# Designing a minibinder for ribosomal protein L7Ae

The target is 50S ribosomal protein L7Ae from an unclassified Candidatus Heimdallarchaeota archaeon.

Target sequence: MSKPFYVNYEQPEGLENDALTVLETVSADPSNIRKGTNETTKSVERGDAKLVFLALDVDPPEIVAHIPLLCKDKKIPYMFVTTKEILGNACNLGVKTASCSIVNEGEVKAKIDNLAARIKELAGI

Starting binder: GEEEEEEETSEERRERRARILRQFRALLEMLYAAQRNGGSLSEESRRLLRRYVRAFLRIMDEFDFIQ

The two are predicted to dock like this:
Amino acid sequence: MSKPFYVNYEQPEGLENDALTVLETVSADPSNIRKGTNETTKSVERGDAKLVFLALDVDPPEIVAHIPLLCKDKKIPYMFVTTKEILGNACNLGVKTASCSIVNEGEVKAKIDNLAARIKELAGI
Amino acid sequence: GEEEEEEETSEERRERRARILRQFRALLEMLYAAQRNGGSLSEESRRLLRRYVRAFLRIMDEFDFIQ
Repeated sequence: MSKPFYVNYEQPEGLENDALTVLETVSADPSNIRKGTNETTKSVERGDAKLVFLALDVDPPEIVAHIPLLCKDKKIPYMFVTTKEILGNACNLGVKTASCSIVNEGEVKAKIDNLAARIKELAGI
Repeated sequence: GEEEEEEETSEERRERRARILRQFRALLEMLYAAQRNGGSLSEESRRLLRRYVRAFLRIMDEFDFIQ
């Protein structure tokens, strides 16, 4: 599958599954995440986001394409998820979502820090 | 204050949406090219990104009725 133009680093296999496991854990408490592109954008802009997720099947891609730019500017790790359906499920939603963010790390801070370090090296943050 | 002084047809609204998305795409591609060339965005480009984000958030609210 060709990558959308907003994909600006090569994401290794396994990163998606590792990150989704963490997201599923924190999303058990909805206050730990922001869901949907508007809320995700605001969380990045404020510097509240700890890890940002973007789906790869967003149409039109302009819906999320500003987020990687904003994340790099704010030095916030961001990563890609194959579909909006997969991302929505991991956010404990009954619907698809194009993006979401973790804003409270809870008991998985160590895992999020590890993911963040891996992603920052890959993305050049 | 929801008194409409100008009325826009559904077709006109759809066309305006398309023009805005084309403008967004052009700006985003320019910013991505600038980032690749320099590794990070200049102060001018960062200001443009912030203005883009504010405009984007307003327009996403407007288009909720279409999406």

Every structure and outcome here is computed, and none rests on measurement.

## R25L, Y32F and F56Q

Binder R25 forms a salt bridge with target E62, Y32 hydrogen-bonds to the target's A65 backbone, and F56 lies against target T37, I63 and H66. What happens to predicted affinity with R25L, Y32F and F56Q?

Prediction: It falls sharply. The salt bridge and the A65 bond disappear, while Q56 bonds to the target backbone at E62 and I63. The new bonds probably cannot repay those losses, though no single mutation can be blamed.

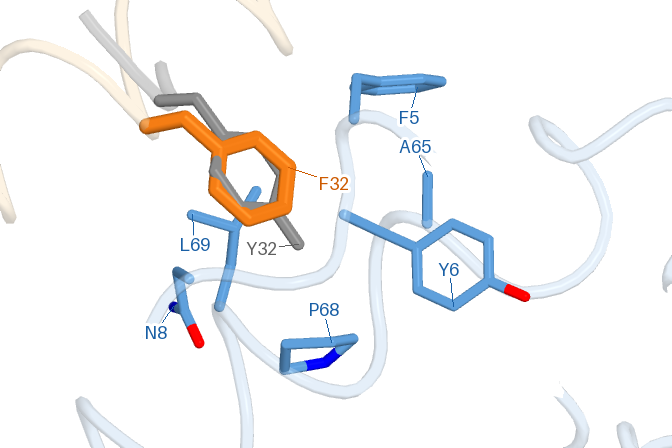
Y32F beside target F5, Y6, A65 and L69, with the old side chain gray, the new one orange and target residues blue. Throughout, dashed lines are the polar contacts of just the one model drawn; some don't hold up in repeat predictions, and the text doesn't count them.

## L21S and Y32E

On the binder's first helix, L21 touches target P60 and E62, while Y32 covers target F5, Y6, N8 and L69. Do L21S and Y32E improve predicted binding over the starting design?

Prediction: No, it declines steeply. The binder shifts, S21 only grazes its partners, and E32 keeps just L69. Small or charged side chains seem poor cover for these largely nonpolar patches.

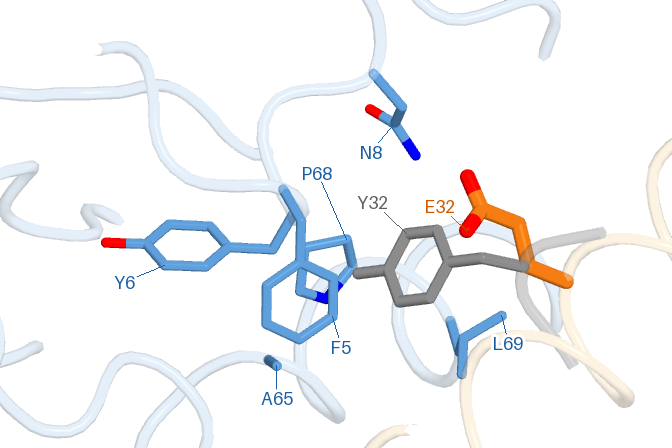
Y32E with target F5, Y6, A65 and L69.

## R46Y

R46, on the binder's second helix, forms a salt bridge with target D73. With R46Y, would the modelled complex be more or less stable?

Prediction: More stable, and R46Y is carried forward. Tyrosine rests against D73 without the salt bridge, and binder F24 gains contact with target E62 and H66. Packing may matter more here than charge pairing.

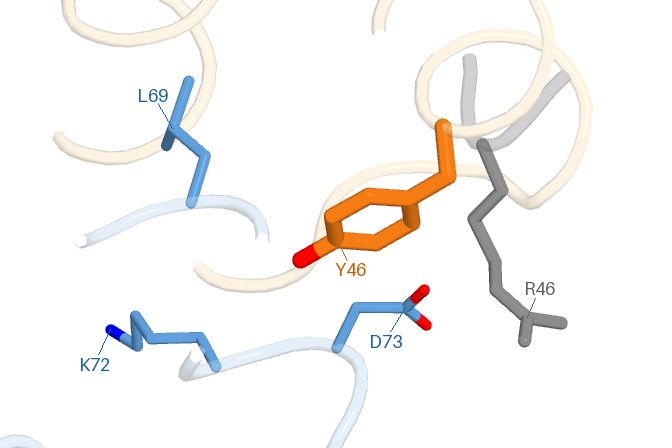
R46Y with target L69, K72 and D73.

## L57Y and Q67L

Binder L57 touches target N38 and T41, and the terminal Q67 brushes target K96, T97 and A98. Would L57Y and Q67L strengthen predicted binding?

Prediction: No, it would weaken. Both new residues form hydrogen bonds to the target, but binder D61 loses its bond to target N38 and F56 leaves target H66. The bulky tyrosine may disturb its neighbors.

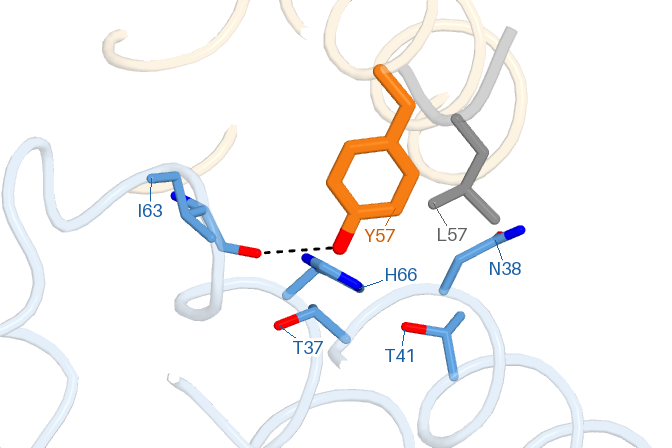
L57Y with target T37, N38, I63 and H66.

## L41N and I66E

Both positions are in binder loops: L41 skims target L69, and I66 has no lasting target contact. How does predicted affinity respond to L41N and I66E?

Prediction: It drops sharply. N41 has no stable partner, E66 just reaches target I63, and binder F24 loses target E62. These small changes do not explain so large a loss.

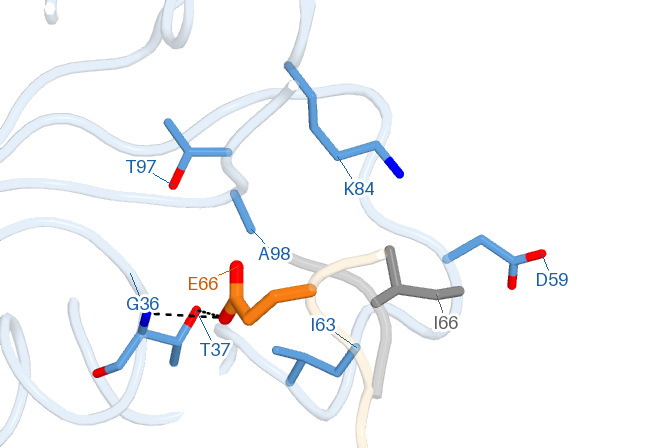
I66E with target T37, D59, I63 and K84.

## Y46T

Binder Y46 leans against target D73. Compared with the best design so far, does Y46T improve predicted binding?

Prediction: No, it declines. Threonine hardly reaches D73, and two contacts that arrived with tyrosine vanish: binder F24 with target H66, and binder Y32 against target A65. The position appears to need a longer side chain.

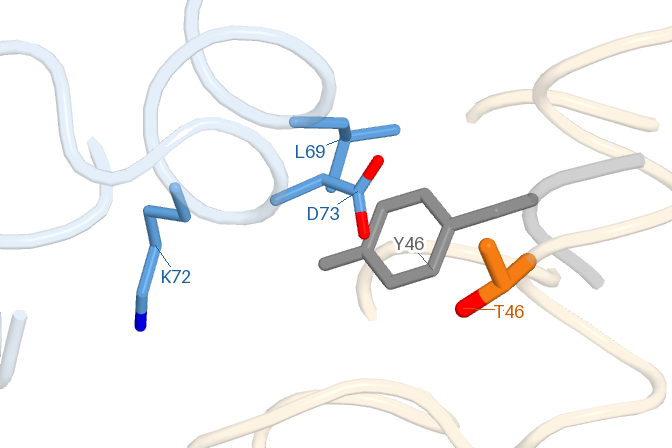
Y46T with target L69, K72 and D73.

## L28F, Q35H and L57E

Binder L28 sits among target F5, E62, A65 and H66, Q35 hydrogen-bonds to target N8, and L57 meets target N38 and T41. Would L28F, Q35H and L57E make the modelled complex more or less stable?

Prediction: Much less stable. F28 adds contact with target L69 and H35 bonds to target K72, but E57 lands near the target's E45. Charge repulsion is a plausible cause, as is crowding by the phenylalanine.

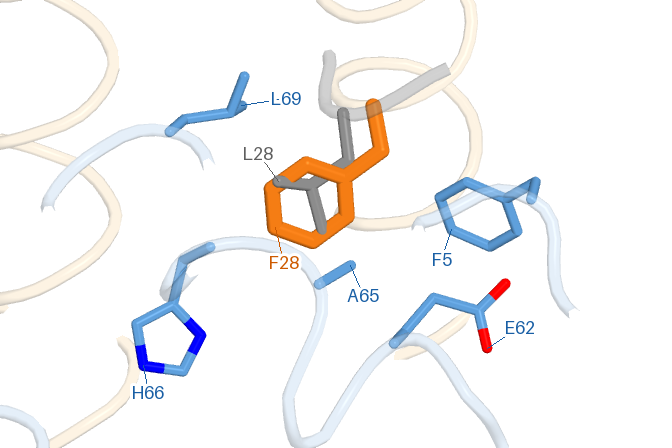
L28F with target F5, E62, A65, H66 and L69.

## F24M and R50E

Binder F24 contacts target E62 and H66, while R50 forms a salt bridge with target D73. Would predicted binding get stronger with F24M and R50E?

Prediction: No, it would weaken. M24 only brushes E62, and E50 faces the acidic target residues E45 and D73. Turning attraction into repulsion probably contributes.

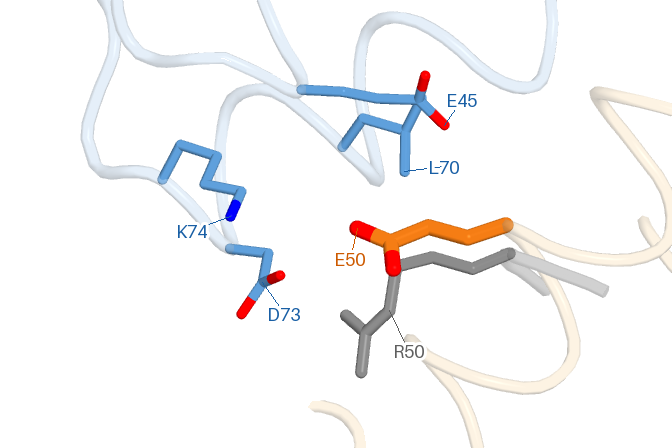
R50E with target E45, L70, D73 and K74.

## Y32H, R36A and F56L

Binder Y32 bonds to the target's A65 backbone, R36 has no regular partner, and F56 touches target E62, I63 and H66. What do Y32H, R36A and F56L do to predicted affinity?

Prediction: It rises, and all three are carried forward. H32 preserves the A65 bond, L56 touches only I63, and A36 stays clear of the target. Binder Q35 trades its bond to target N8 for one to the L69 backbone. Smaller side chains may let the helices settle better, but the credit cannot be divided.

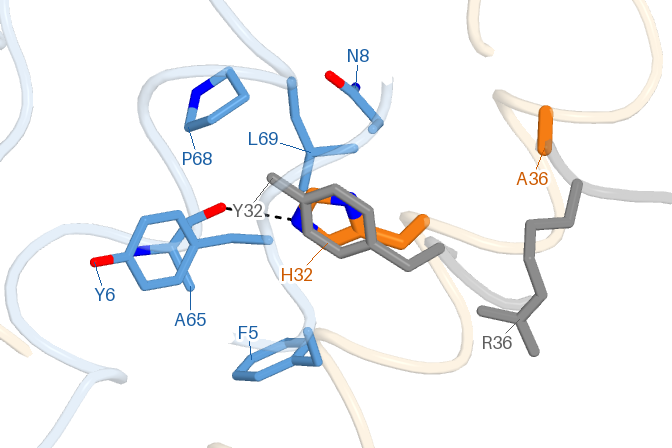
Y32H and R36A with target F5, Y6, A65 and L69.

## H32Y

Binder H32 touches target F5, Y6 and L69 and bonds to the A65 backbone. Does restoring tyrosine with H32Y improve predicted binding?

Prediction: No, binding is on a par, and histidine stays. Tyrosine makes the same bond and also reaches target N8 and P68. Either ring seems to serve, so the preceding gain probably owes more to R36A, F56L or both.

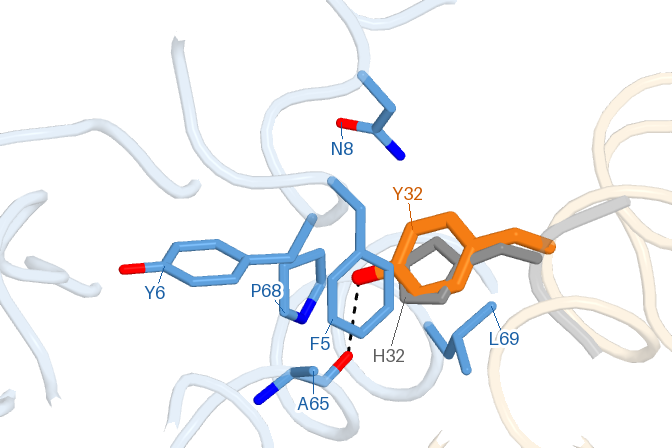
H32Y with target F5, Y6, N8, A65, P68 and L69.

## R25S and L28F

Binder R25 and L28 both touch target F5 and E62, with R25 supplying a salt bridge. With R25S and L28F, is the modelled complex more or less stable?

Prediction: Far less stable. Neither new residue reaches F5, the salt bridge is gone, and binder E29 now sits near the like-charged E62. Losing both nonpolar cover and charge pairing probably hurts.

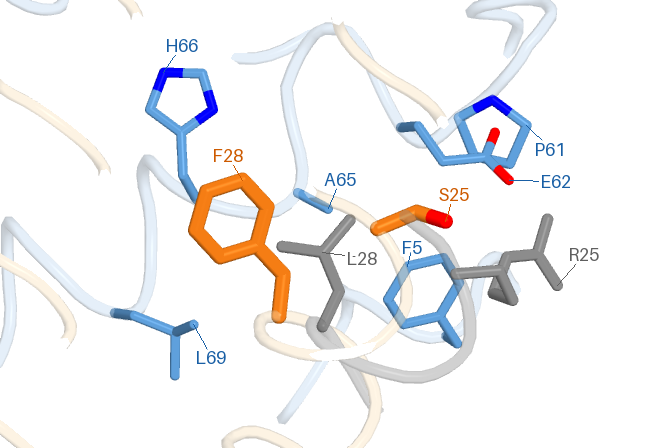
L28F and R25S with target F5, E62, H66 and L69.

## F24L, V53T and L57S

Binder F24 touches target E62, V53 meets target T41 and H66, and L57 contacts target N38. Would F24L, V53T and L57S strengthen predicted binding?

Prediction: No, it would weaken greatly. L24 and S57 lose their hold on the target, and T53 only skims H66. The polar replacements probably strip useful hydrophobic surface from the second helix.

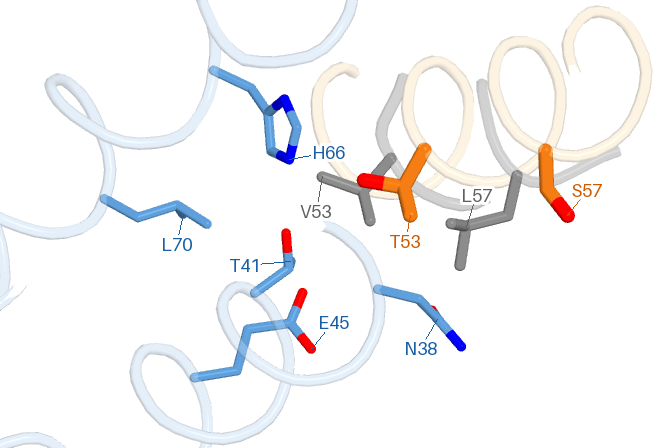
V53T and L57S with target N38, T41 and H66.

## R25E, L28Y and L41R

Binder R25 pairs with target E62, L28 lies between target F5 and H66, and L41 grazes target D73. What happens to predicted affinity with R25E, L28Y and L41R?

Prediction: It falls sharply. The binder cannot be placed reliably, so its new contacts are unknown. Repulsion between binder E25 and target E62, or crowding by tyrosine, could be responsible.

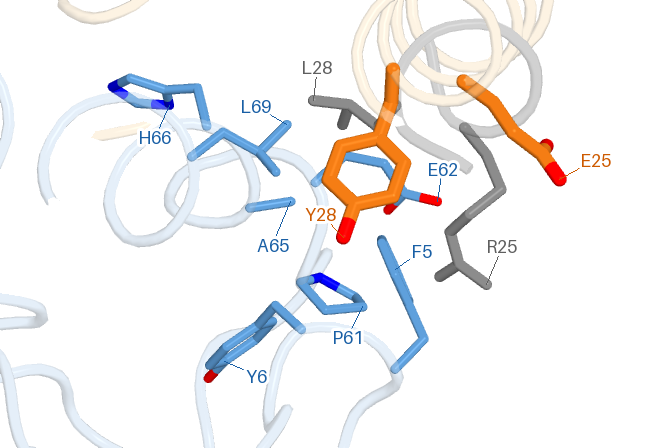
L28Y and R25E with target F5, E62, A65 and H66.

## R17I and Y46L

Binder R17 lightly touches target P60, and Y46 rests against target D73. Do R17I and Y46L improve predicted binding over the best design so far?

Prediction: Yes, it improves, and both are kept. L46 maintains the D73 contact, while I17 has no lasting partner. Nearby, binder A18 meets target P60 and R22 gains a salt bridge with target D59. A better-seated first helix may explain the gain, though neither mutation is tested alone.

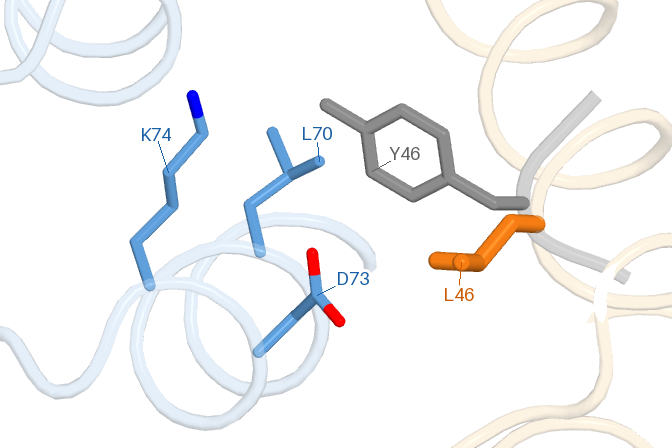
Y46L with target L70, D73 and K74.

## M60L

Late in the second helix, binder M60 touches target T37 and I63. Would M60L make the modelled complex more or less stable?

Prediction: About equally stable, so methionine stays. Leucine keeps T37 and gives up I63, suggesting some tolerance for different hydrophobic shapes here.

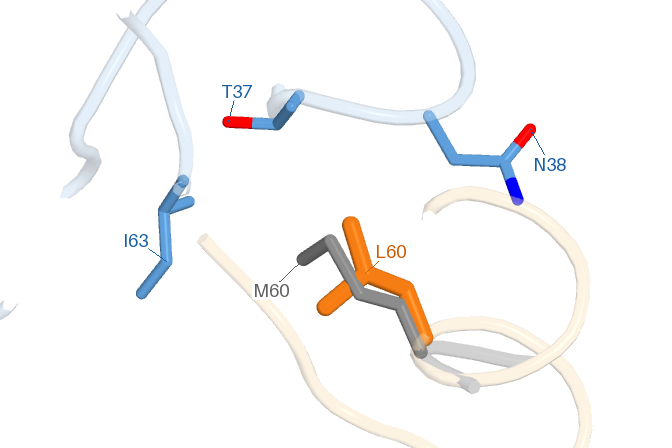
M60L with target T37, N38 and I63.

## Q23A, R25Q and D61R

Binder Q23 has no regular target contact, R25 touches target F5 and pairs with E62, and D61 brushes target N38. Would Q23A, R25Q and D61R strengthen predicted binding?

Prediction: No, it would weaken greatly. The binder sits in another orientation, with A23 against target H66 and neither Q25 nor R61 holding the target. Every variant replacing R25 fares much worse, suggesting it anchors the binder, although it never changes alone.

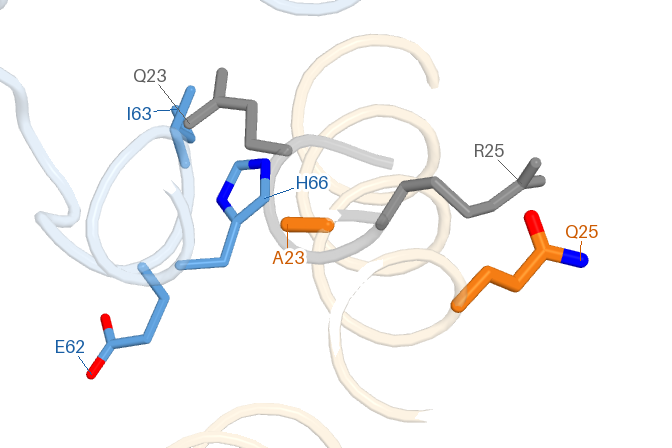
R25Q and Q23A with target E62, I63 and H66, the earlier binder superimposed on the variant's pose.

## What this target wants from a binder

The best design overall carries R17I, Y32H, R36A, R46L and F56L. It is predicted to bind far better than the start, with a confidently modelled interface.

Final binder: GEEEEEEETSEERRERIARILRQFRALLEMLHAAQANGGSLSEESLRLLRRYVRALLRIMDEFDFIQ

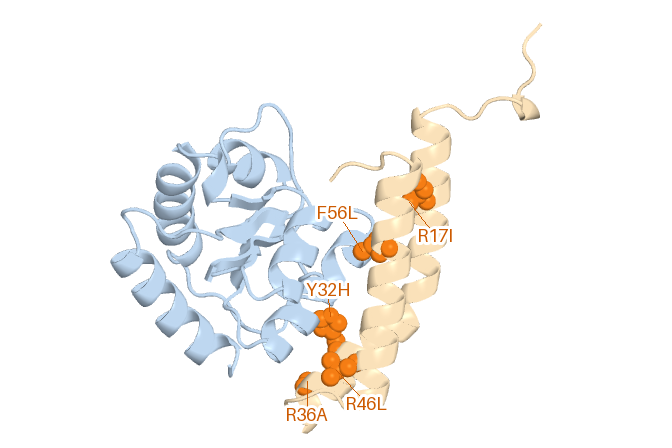
The final complex, with the target pale blue, the binder pale orange and side chains that differ from the start as orange spheres.

On the binder's first helix, the predictions favor arginine at 25 to pair with target E62, supported by R22 opposite target D59. They favor leucine at 28 against target F5, and histidine or tyrosine at 32 to cover target F5, Y6 and L69 while bonding to the A65 backbone. Binder Q35 adds a bond to the L69 backbone.

On the second helix, they favor a sizeable uncharged residue at 46, such as leucine or tyrosine, beside target D73. Binder L49, Y52, V53 and L56 gather around target H66, L57 covers target N38 and T41, and either methionine or leucine suits position 60.

The predictions argue against replacing R25, placing aromatic rings at 28, shrinking 46 to threonine, making 53, 56 or 57 polar, and bringing acidic side chains near target E45, E62 or D73. Most of these warnings come from combined mutations, so the part played by each remains an inference.